Side-chain edits in a minibinder designed against ferrous iron transport protein A

The target is bacterial ferrous iron transport protein A, with the sequence MPPLRLRATPGATMDTQPDSMGAEQARSEGRAIPLTQLPSGAQARVVRVVHDADGHWRKLSALGIVPGTMLQLVQRFPTYALRTGLAMVAIDKQLAALIEVEPL

The starting binder, a minibinder of 93 residues, has the sequence SNPGYMLIFLVYHMMKMQGVDPNDRRAVYELLKRNPTKMHVYPSDDEDDEEEARAFSSERIVRAGRELMRKLDRGEPIDEELLDMLIRALRQL

Modelled complex:
């Protein structure tokens, strides 16, 4: 008669959970996305503005769209409407793509 | 994008944000007087974006926005005729 063998209990999972902390810290450090990927109604902080060859970044800067600025994407269609403090700004998709933000 | 449309679109959203009734003629006028420098439009030259905006624009909205933009750029007061144009345009949104 063959001897019986006991298997290890599958419920012992409490000893290996290190990967979730590393992934959560990487996500919590934030990754900037183009404003064009922000949902309508969402708030975000400007991380940077791409310095495009045509110099649109200068006008965006003059409108107060600079690193550290908080904004809300009010609506994205048919045009991008942003709220920055007390002002509202309307820009096209091409210009919105220059603005990299960290969602809140 | 058409800058006239963009400006009316911003007026519309500013009205919603401040709780202004577009049927309240006096309130619309006062909103525009309080915020003449708080609405900025910066259209691109991208033809594809212009085509999409054109599909949603009407001549009434574009004309109202162009006239408002002209008045704001020159520091001119908003007269009754412009206010009538603006209210009609805002009702379309």
């Amino acid at each position: 008669m063959p001897p019986l063998r006991l298997r290890a209990t599958p419920g012992a999972t409490m000893d290996t959970q290190p990967d979730s902390m590393g992934a959560e810290q990487a996500r919590s450090e934030g990754r900037a996305i183009p404003l064009t990927q922000l949902p309508s109604g969402a708030q975000a902080r400007v991380v940077r503005v791409v310095h495009d060859a045509d110099g649109h970044w200068r006008k965006l800067s003059a409108l107060g769209i600079v690193p550290g600025t908080m904004l809300q994407l009010v609506q994205r269609f048919p045009t991008y409407a942003l709220r920055t403090g007390l002002a509202m700004v309307a820009i096209d998709k091409q210009l919105a793509a220059l603005i990299e933000v960290e969602p809140l | 994008s058409n800058p006239g449309y963009m400006l009316i679109f911003l007026v519309y959203h500013m009205m919603k944000m401040q709780g202004v009734d577009p049927n309240d003629r006096r309130a619309v006028y006062e909103l525009l007087k309080r915020n003449p420098t708080k609405m900025h439009v910066y259209p691109s030259d991208d033809e594809d974006d212009e085509e999409e905006a054109r599909a949603f624009s009407s001549e009434r909205i574009v004309r109202a926005g162009r006239e408002l933009m002209r008045k704001l750029d020159r520091g001119e007061p908003i007269d009754e005729e412009l206010l009538d144009m603006l209210i009609r345009a805002l009702r379309q949104l």

All structures and effects on binding described here are computational predictions, not measurements.

Trial 1 combines Phe9Tyr, His40Phe and Asp49Gly, and the binder is likely much looser than the starting design, which serves as the parent sequence. In the binder's first helix, Phe9 lies against target Gln75, Pro78, Thr79 and Ala81, whereas Tyr9 keeps only Pro78. On the binder's strand, Phe40 retains the backbone pairing but trades target Val89 for Ala87, and loop residue Gly49 loses target Asp92. The added hydroxyl may fit poorly at position 9, but no edit is isolated.

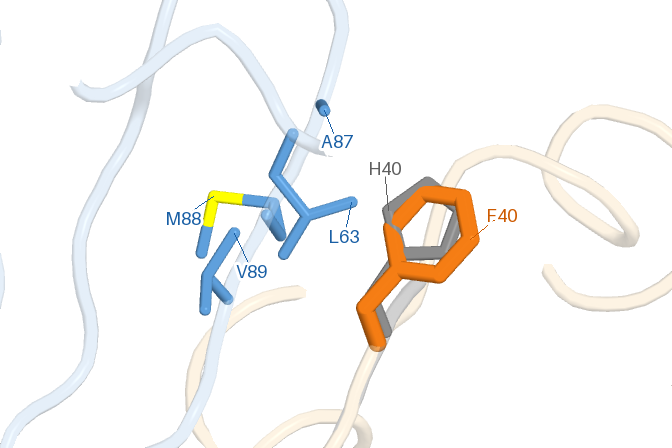
His40Phe near target Leu63, Ala87, Met88 and Val89, with the old side chain in gray, the new one in orange and target residues in blue. Throughout, dashed lines are the polar contacts of just the one model drawn; the text follows the consensus of the predictions, so the two can differ.

Trial 2 introduces His40Arg, Val41Met and Phe56Leu. Should these be adopted, the target is expected to be held far more weakly, and no reliable complex emerges. His40 normally rests on target Leu63 and Val89, a nonpolar surface that may suit a charged arginine badly. Val41 only grazes target Ala90, while Phe56, in the third helix, covers target Phe77 and Pro78. Any of the edits could be responsible.

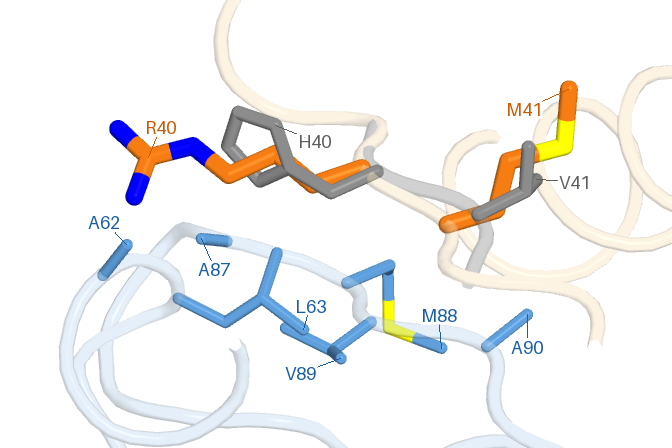
His40Arg and Val41Met with target Ala62, Leu63 and Ala87 through Ala90.

Trial 3 makes the edit Ala53Ile, which is predicted to weaken affinity greatly. Ala53, in the third helix, has no lasting contact with the target. Ile53 reaches target Pro78 and binder Glu52 settles on target Phe77, but binder His13 leaves target Met88 and binder Asp49 no longer packs against target Asp92. The branched side chain may nudge the binder out of position, costing more than its new contact supplies.

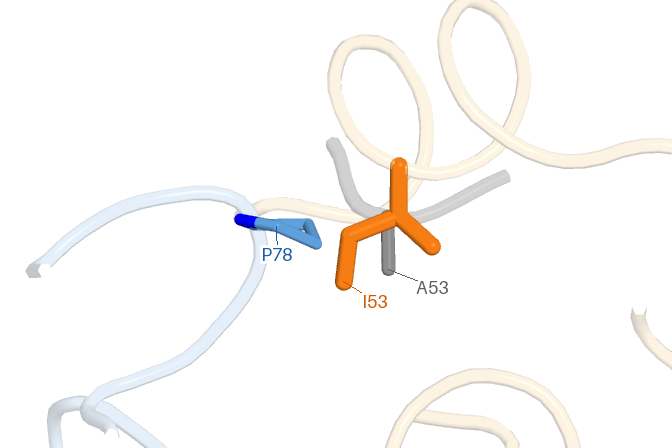
Ala53Ile beside target Pro78.

Trial 4 combines Leu10Trp, His13Tyr and Lys38Met. Binding is likely much looser than with the parent sequence, and the binder finds no dependable placement. Leu10 normally sits on target Ala81, Met88, Val89 and Ala90, with His13 a helical turn away on target Val74, Gln75 and Met88. Larger rings could crowd this face, although the edit at loop residue Lys38, which lies on target Leu86, may also contribute.

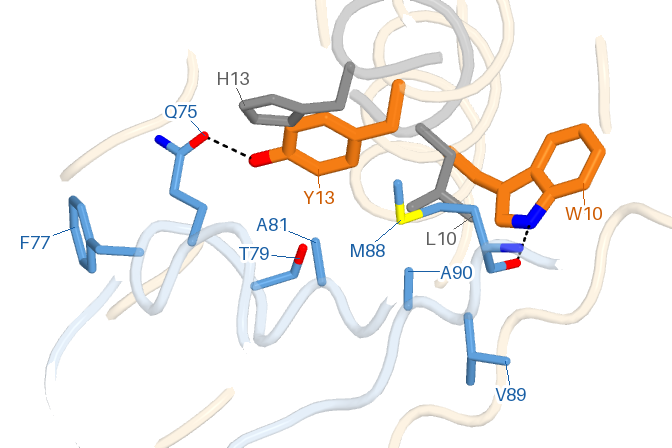
His13Tyr and Leu10Trp with target residues including Gln75, Ala81, Met88, Val89 and Ala90.

Trial 5 tests Tyr42Arg. If it is adopted, the predicted hold on the target is far weaker, with no well-defined complex. Tyr42, on the binder's strand, hydrogen-bonds to target His56 and packs against His56, Lys59, Leu60 and Leu95. Arginine removes the aromatic ring from this partly hydrophobic site and brings a positive charge near target Lys59, both plausible reasons for the loss.

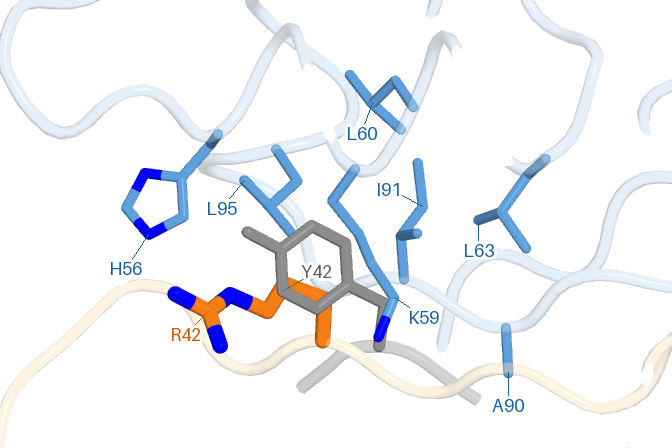
Tyr42Arg among target residues including His56, Lys59, Leu60, Leu63 and Leu95.

Trial 6 introduces Ser44Asp, which sharply lowers the computed affinity. Ser44, in the loop after the strand, hydrogen-bonds to target Asp92 through both backbone and side chain. Asp44 keeps no stable target contact, and binder Asp49 also leaves Asp92. Serine can donate a hydrogen bond to a carboxylate, whereas aspartate repels one, which probably pushes the loop away.

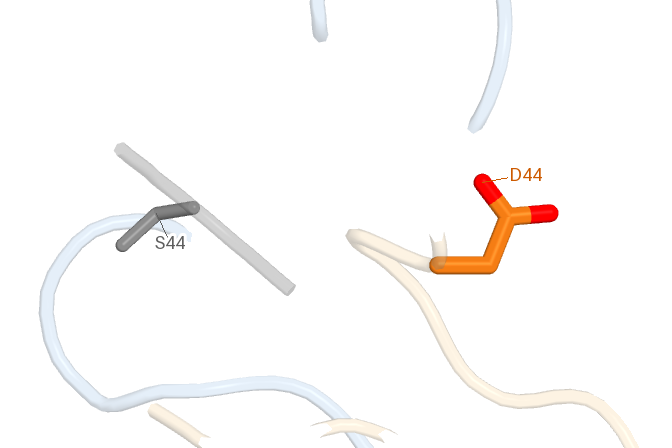
Ser44Asp, with the old binder superimposed on the new pose and no target residue close enough to draw.

Trial 7 brings together Tyr5Gln, Asp49Glu and Glu52Gly, giving a binder that is likely far looser than the parent sequence. Tyr5, in the first helix, packs against target Pro78, which Gln5 merely brushes. Glu49 loses target Asp92, while position 52 stays marginally in touch with target Phe77. Aromatic rings pack well on proline and glycine tends to destabilize helices, so either change could matter.

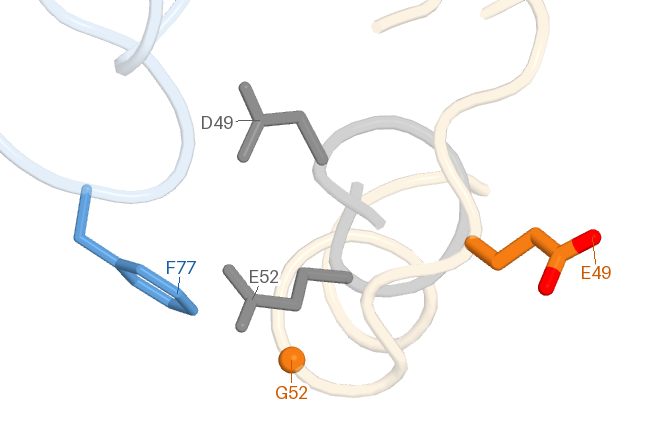
Asp49Glu and Glu52Gly with target Phe77, the old binder superimposed on the new pose.

Trial 8 makes the edits Met6Leu, His40Lys and Glu47Asp. Were they adopted, the target would be expected to be held much more weakly, and no bound arrangement is convincing. Met6, in the first helix, fits against target Thr79, Ala90 and Ile91, where a branched leucine may sit less well. Lys40 again brings charge to the site by target Leu63 and Val89. Loop residue Glu47 has no persistent target contact to lose.

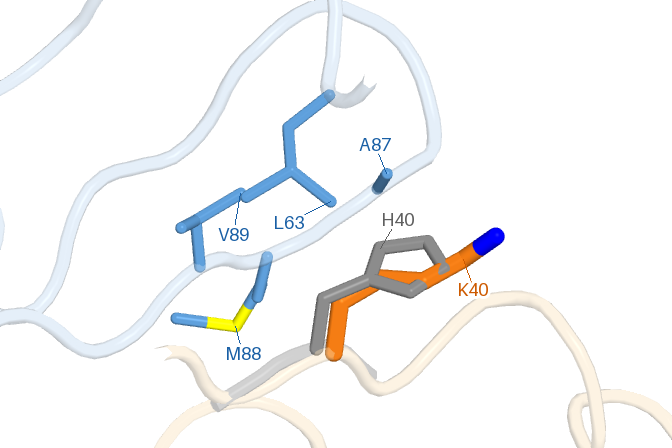
His40Lys with target Leu63, Ala87, Met88 and Val89, the variant superimposed on the earlier design's pose.

Trial 9 tests His13Val, which leaves predicted affinity about as it is. Val13 keeps target Val74 and Met88 and exchanges Gln75 for Ala81, while binder Met17 also reaches Val74. A compact hydrophobic side chain apparently serves as well as the histidine ring here. With no clear gain, the parent sequence keeps His13.

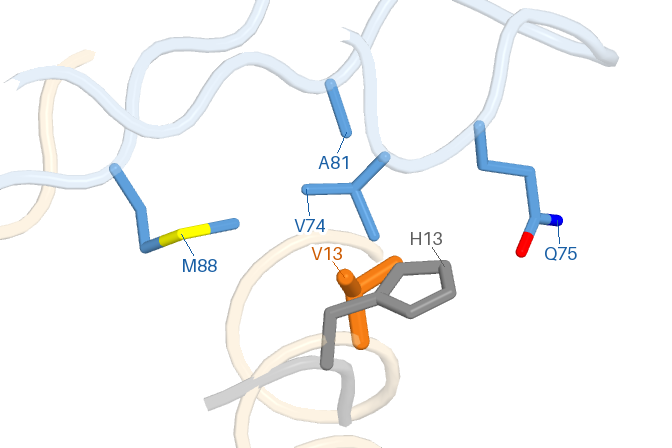
His13Val with target Val74, Gln75, Ala81 and Met88.

Trial 10 introduces Leu10Phe, and the binder is likely much looser than the parent sequence, with no trustworthy pose. Leu10 lies directly on the target's strands at Ala81, Met88, Val89 and Ala90. Phenylalanine is also hydrophobic, so the problem is probably shape: a rigid ring may not fit between helix and sheet, consistent with the variant carrying Trp10.

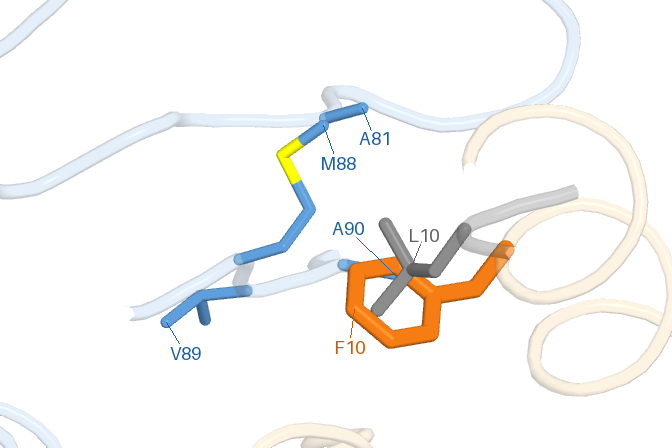
Leu10Phe with target Ala81, Met88, Val89 and Ala90.

Trial 11 makes the edit Phe56Met. Should it be adopted, the target is predicted to be held about equally tightly. Met56 gives up target Phe77 and only skims Pro78, while binder Met6 gains target Asp92 and binder Ser44 gains target Leu95. The ring at position 56 seems dispensable, perhaps because such shifts compensate. The parent sequence is retained.

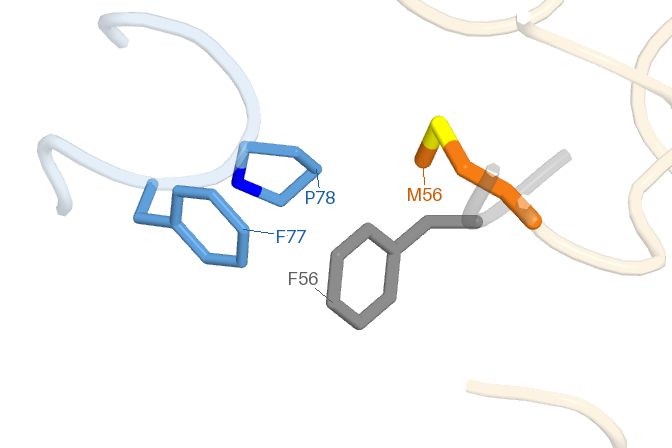
Phe56Met with target Phe77 and Pro78.

Trial 12 tests Val41Thr, which is predicted to reduce affinity severely and yields no reliable complex. Val41 scarcely meets target Ala90, so the contacts do not explain the result. Threonine has nearly the same shape but is polar, and it may disturb the binder's own packing around the strand that pairs with the target.

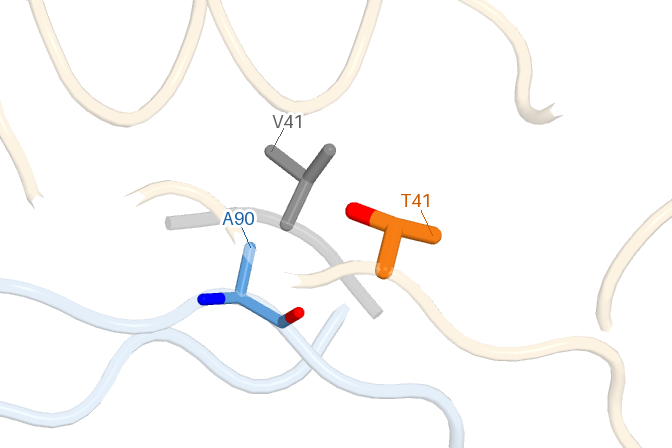
Val41Thr with target Ala90, the variant superimposed on the earlier design's pose.

Trial 13 combines Met14Phe, Asp49Glu and Phe56Met, and binding is likely far looser than with the parent sequence. Phe14, in the first helix, packs on target Met88 as methionine does, but Glu49 and Met56 make no lasting target contact, and binder Leu10 loses target Ala81. Since Phe56Met alone has little effect, suspicion falls on the other edits or the combination; the bulkier Phe14 may lift the helix.

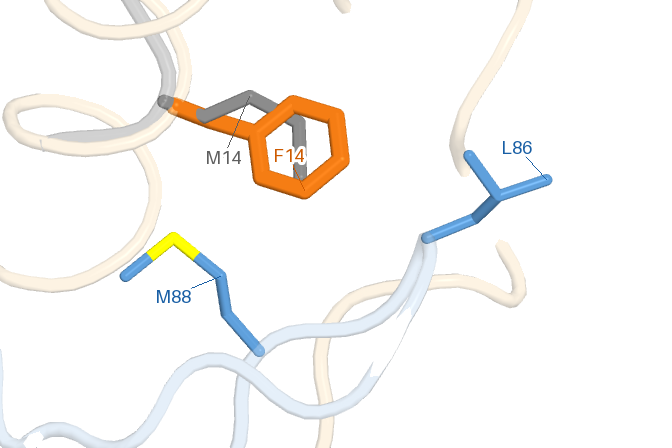
Met14Phe with target Leu86 and Met88.

Trial 14 introduces His13Phe. If it is adopted, the modelled hold on the target is much weaker. Phe13 touches target Gln75 and Ala81 but leaves Val74 and Met88, and neighboring binder Phe9 loses target Gln75, Thr79 and Ala81. As valine is tolerated here, the likely cause is size: the larger ring appears to displace Phe9.

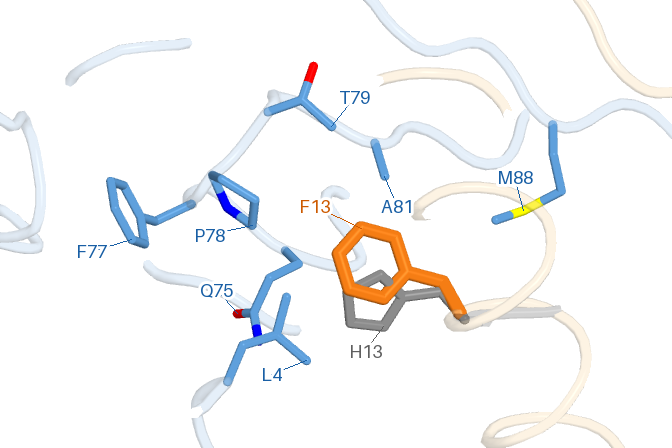
His13Phe with target residues including Gln75, Thr79, Ala81 and Met88, the old binder superimposed on the new pose.

Trial 15 makes the edits Met6Leu, His40Lys and Pro43Phe, which greatly weaken predicted affinity and leave the binder without a credible placement. Loop residue Pro43 only lightly touches target Asp92 and Leu95, though its rigidity may shape the end of the strand. The other edits recur from trial 8 with the same result, which implicates that pair without separating Leu6 from Lys40.

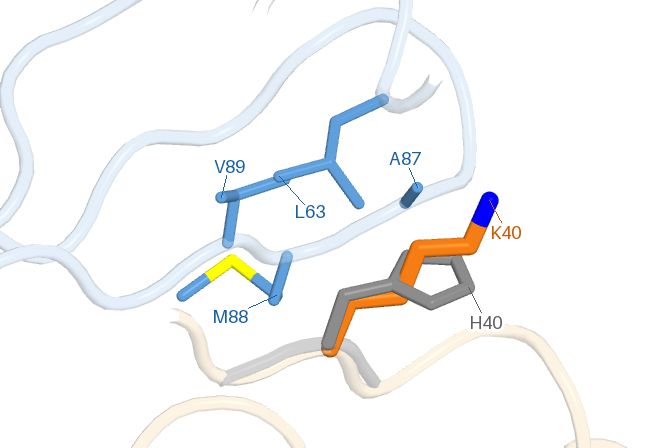
His40Lys with target Leu63, Ala87, Met88 and Val89.

Trial 16 tests Tyr5Phe, and the binder is likely tighter than the parent sequence. Both rings pack against target Pro78, so the contacts do not account for the gain. Removing the hydroxyl may spare the cost of partly burying a polar group, while keeping the ring that Gln5 lacks. This variant becomes the parent sequence.

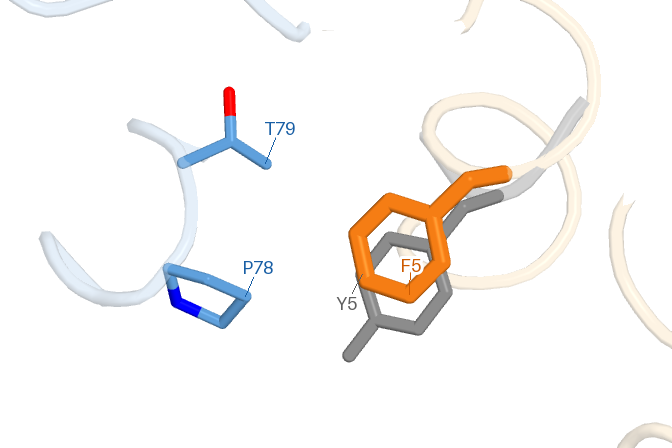
Tyr5Phe with target Pro78 and Thr79.

Trial 17 introduces Met6Trp, Lys38Leu and Tyr42Leu. Should these be adopted, the target is expected to be held far more weakly than by the new parent sequence, and no dependable complex forms. Leu42 has neither the ring nor the hydroxyl with which tyrosine engages target His56, and Trp6 may be too large for the space by target Thr79, Ala90 and Ile91. Lys38 bonds to target Met88 through its backbone, which leucine could in principle preserve. The effects cannot be separated, and the parent sequence stands.

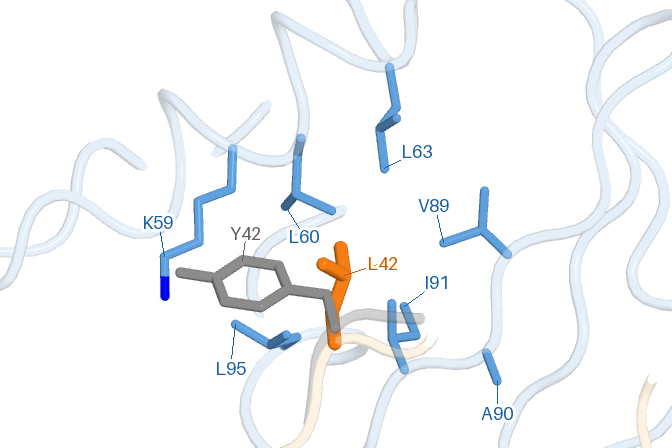
Tyr42Leu among target residues including Lys59, Leu60, Leu63 and Leu95.

Trial 18 makes the edit Leu10Tyr, which strongly reduces computed affinity and gives no well-defined pose. Tyrosine brings bulk and a hydroxyl to the nonpolar site formed by target Ala81, Met88, Val89 and Ala90. Every aromatic residue tried at position 10 behaves this way, suggesting that the space suits leucine but not a ring.

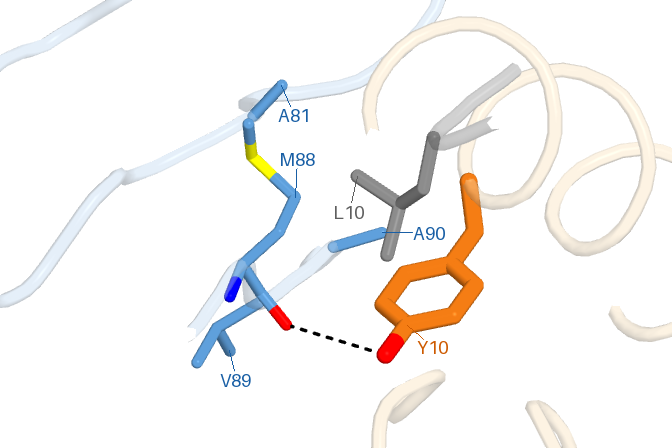
Leu10Tyr with target Ala81, Met88, Val89 and Ala90.

Trial 19 combines Met39Phe, Asp46Asn and Asp49Glu, and the binder is likely tighter than the parent sequence. On the strand, Phe39 packs against target Met88, which Met39 hardly reaches, and binder Lys38 regains a contact with target Leu86. In the loop, Asn46 sits more lightly on target Gln94. Glu49 remains near the like-charged target Asp92 but loses the parent's packing there and its hydrogen bond to the Gln94 backbone. Better coverage of Met88 and less negative charge in the loop could each help, but no edit is isolated, and Glu49 also occurs in poorer variants. All three edits are carried forward.

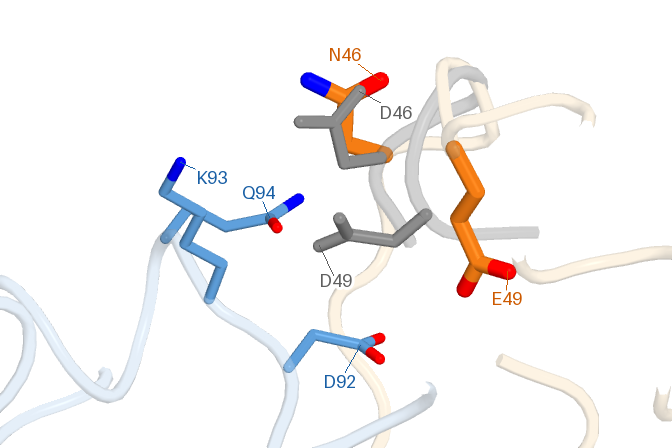
Asp49Glu and Asp46Asn with target Asp92, Lys93 and Gln94.

The best design overall carries Tyr5Phe, Met39Phe, Asp46Asn and Asp49Glu. It is predicted to bind far better than the starting design, with a confidently modelled interface, and its sequence is SNPGFMLIFLVYHMMKMQGVDPNDRRAVYELLKRNPTKFHVYPSDNEDEEEEARAFSSERIVRAGRELMRKLDRGEPIDEELLDMLIRALRQL

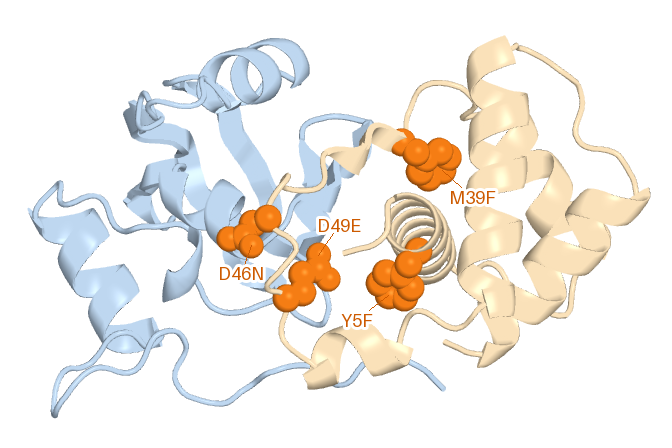
The final complex, with the target in pale blue, the binder in pale orange and side chains that differ from the start as orange spheres.

The predictions favor a binder that pairs its backbone with target Met88 and Ala90, through positions 38, 40 and 42, and lays a closely fitting helix alongside. On that helix they favor phenylalanine at position 5 against target Pro78, leucine at 10, and a modestly sized histidine or valine at 13. Met6 and Phe9 are best retained, although they are edited only in combinations. Along the strand, the favored residues are valine at 41, tyrosine at 42 against target His56 and, less certainly, phenylalanine at 39 on target Met88 and histidine at 40. Target Asp92 is best met by hydrogen-bond donors such as binder Ser1 and Ser44, while position 56 accepts phenylalanine or methionine.

The predictions disfavor aromatic rings at position 10, phenylalanine at 13, threonine at 41, arginine at 42, aspartate at 44 and isoleucine at 53, and probably positive charge at 40. Across this surface, fit and charge appear to matter more than added hydrophobic bulk.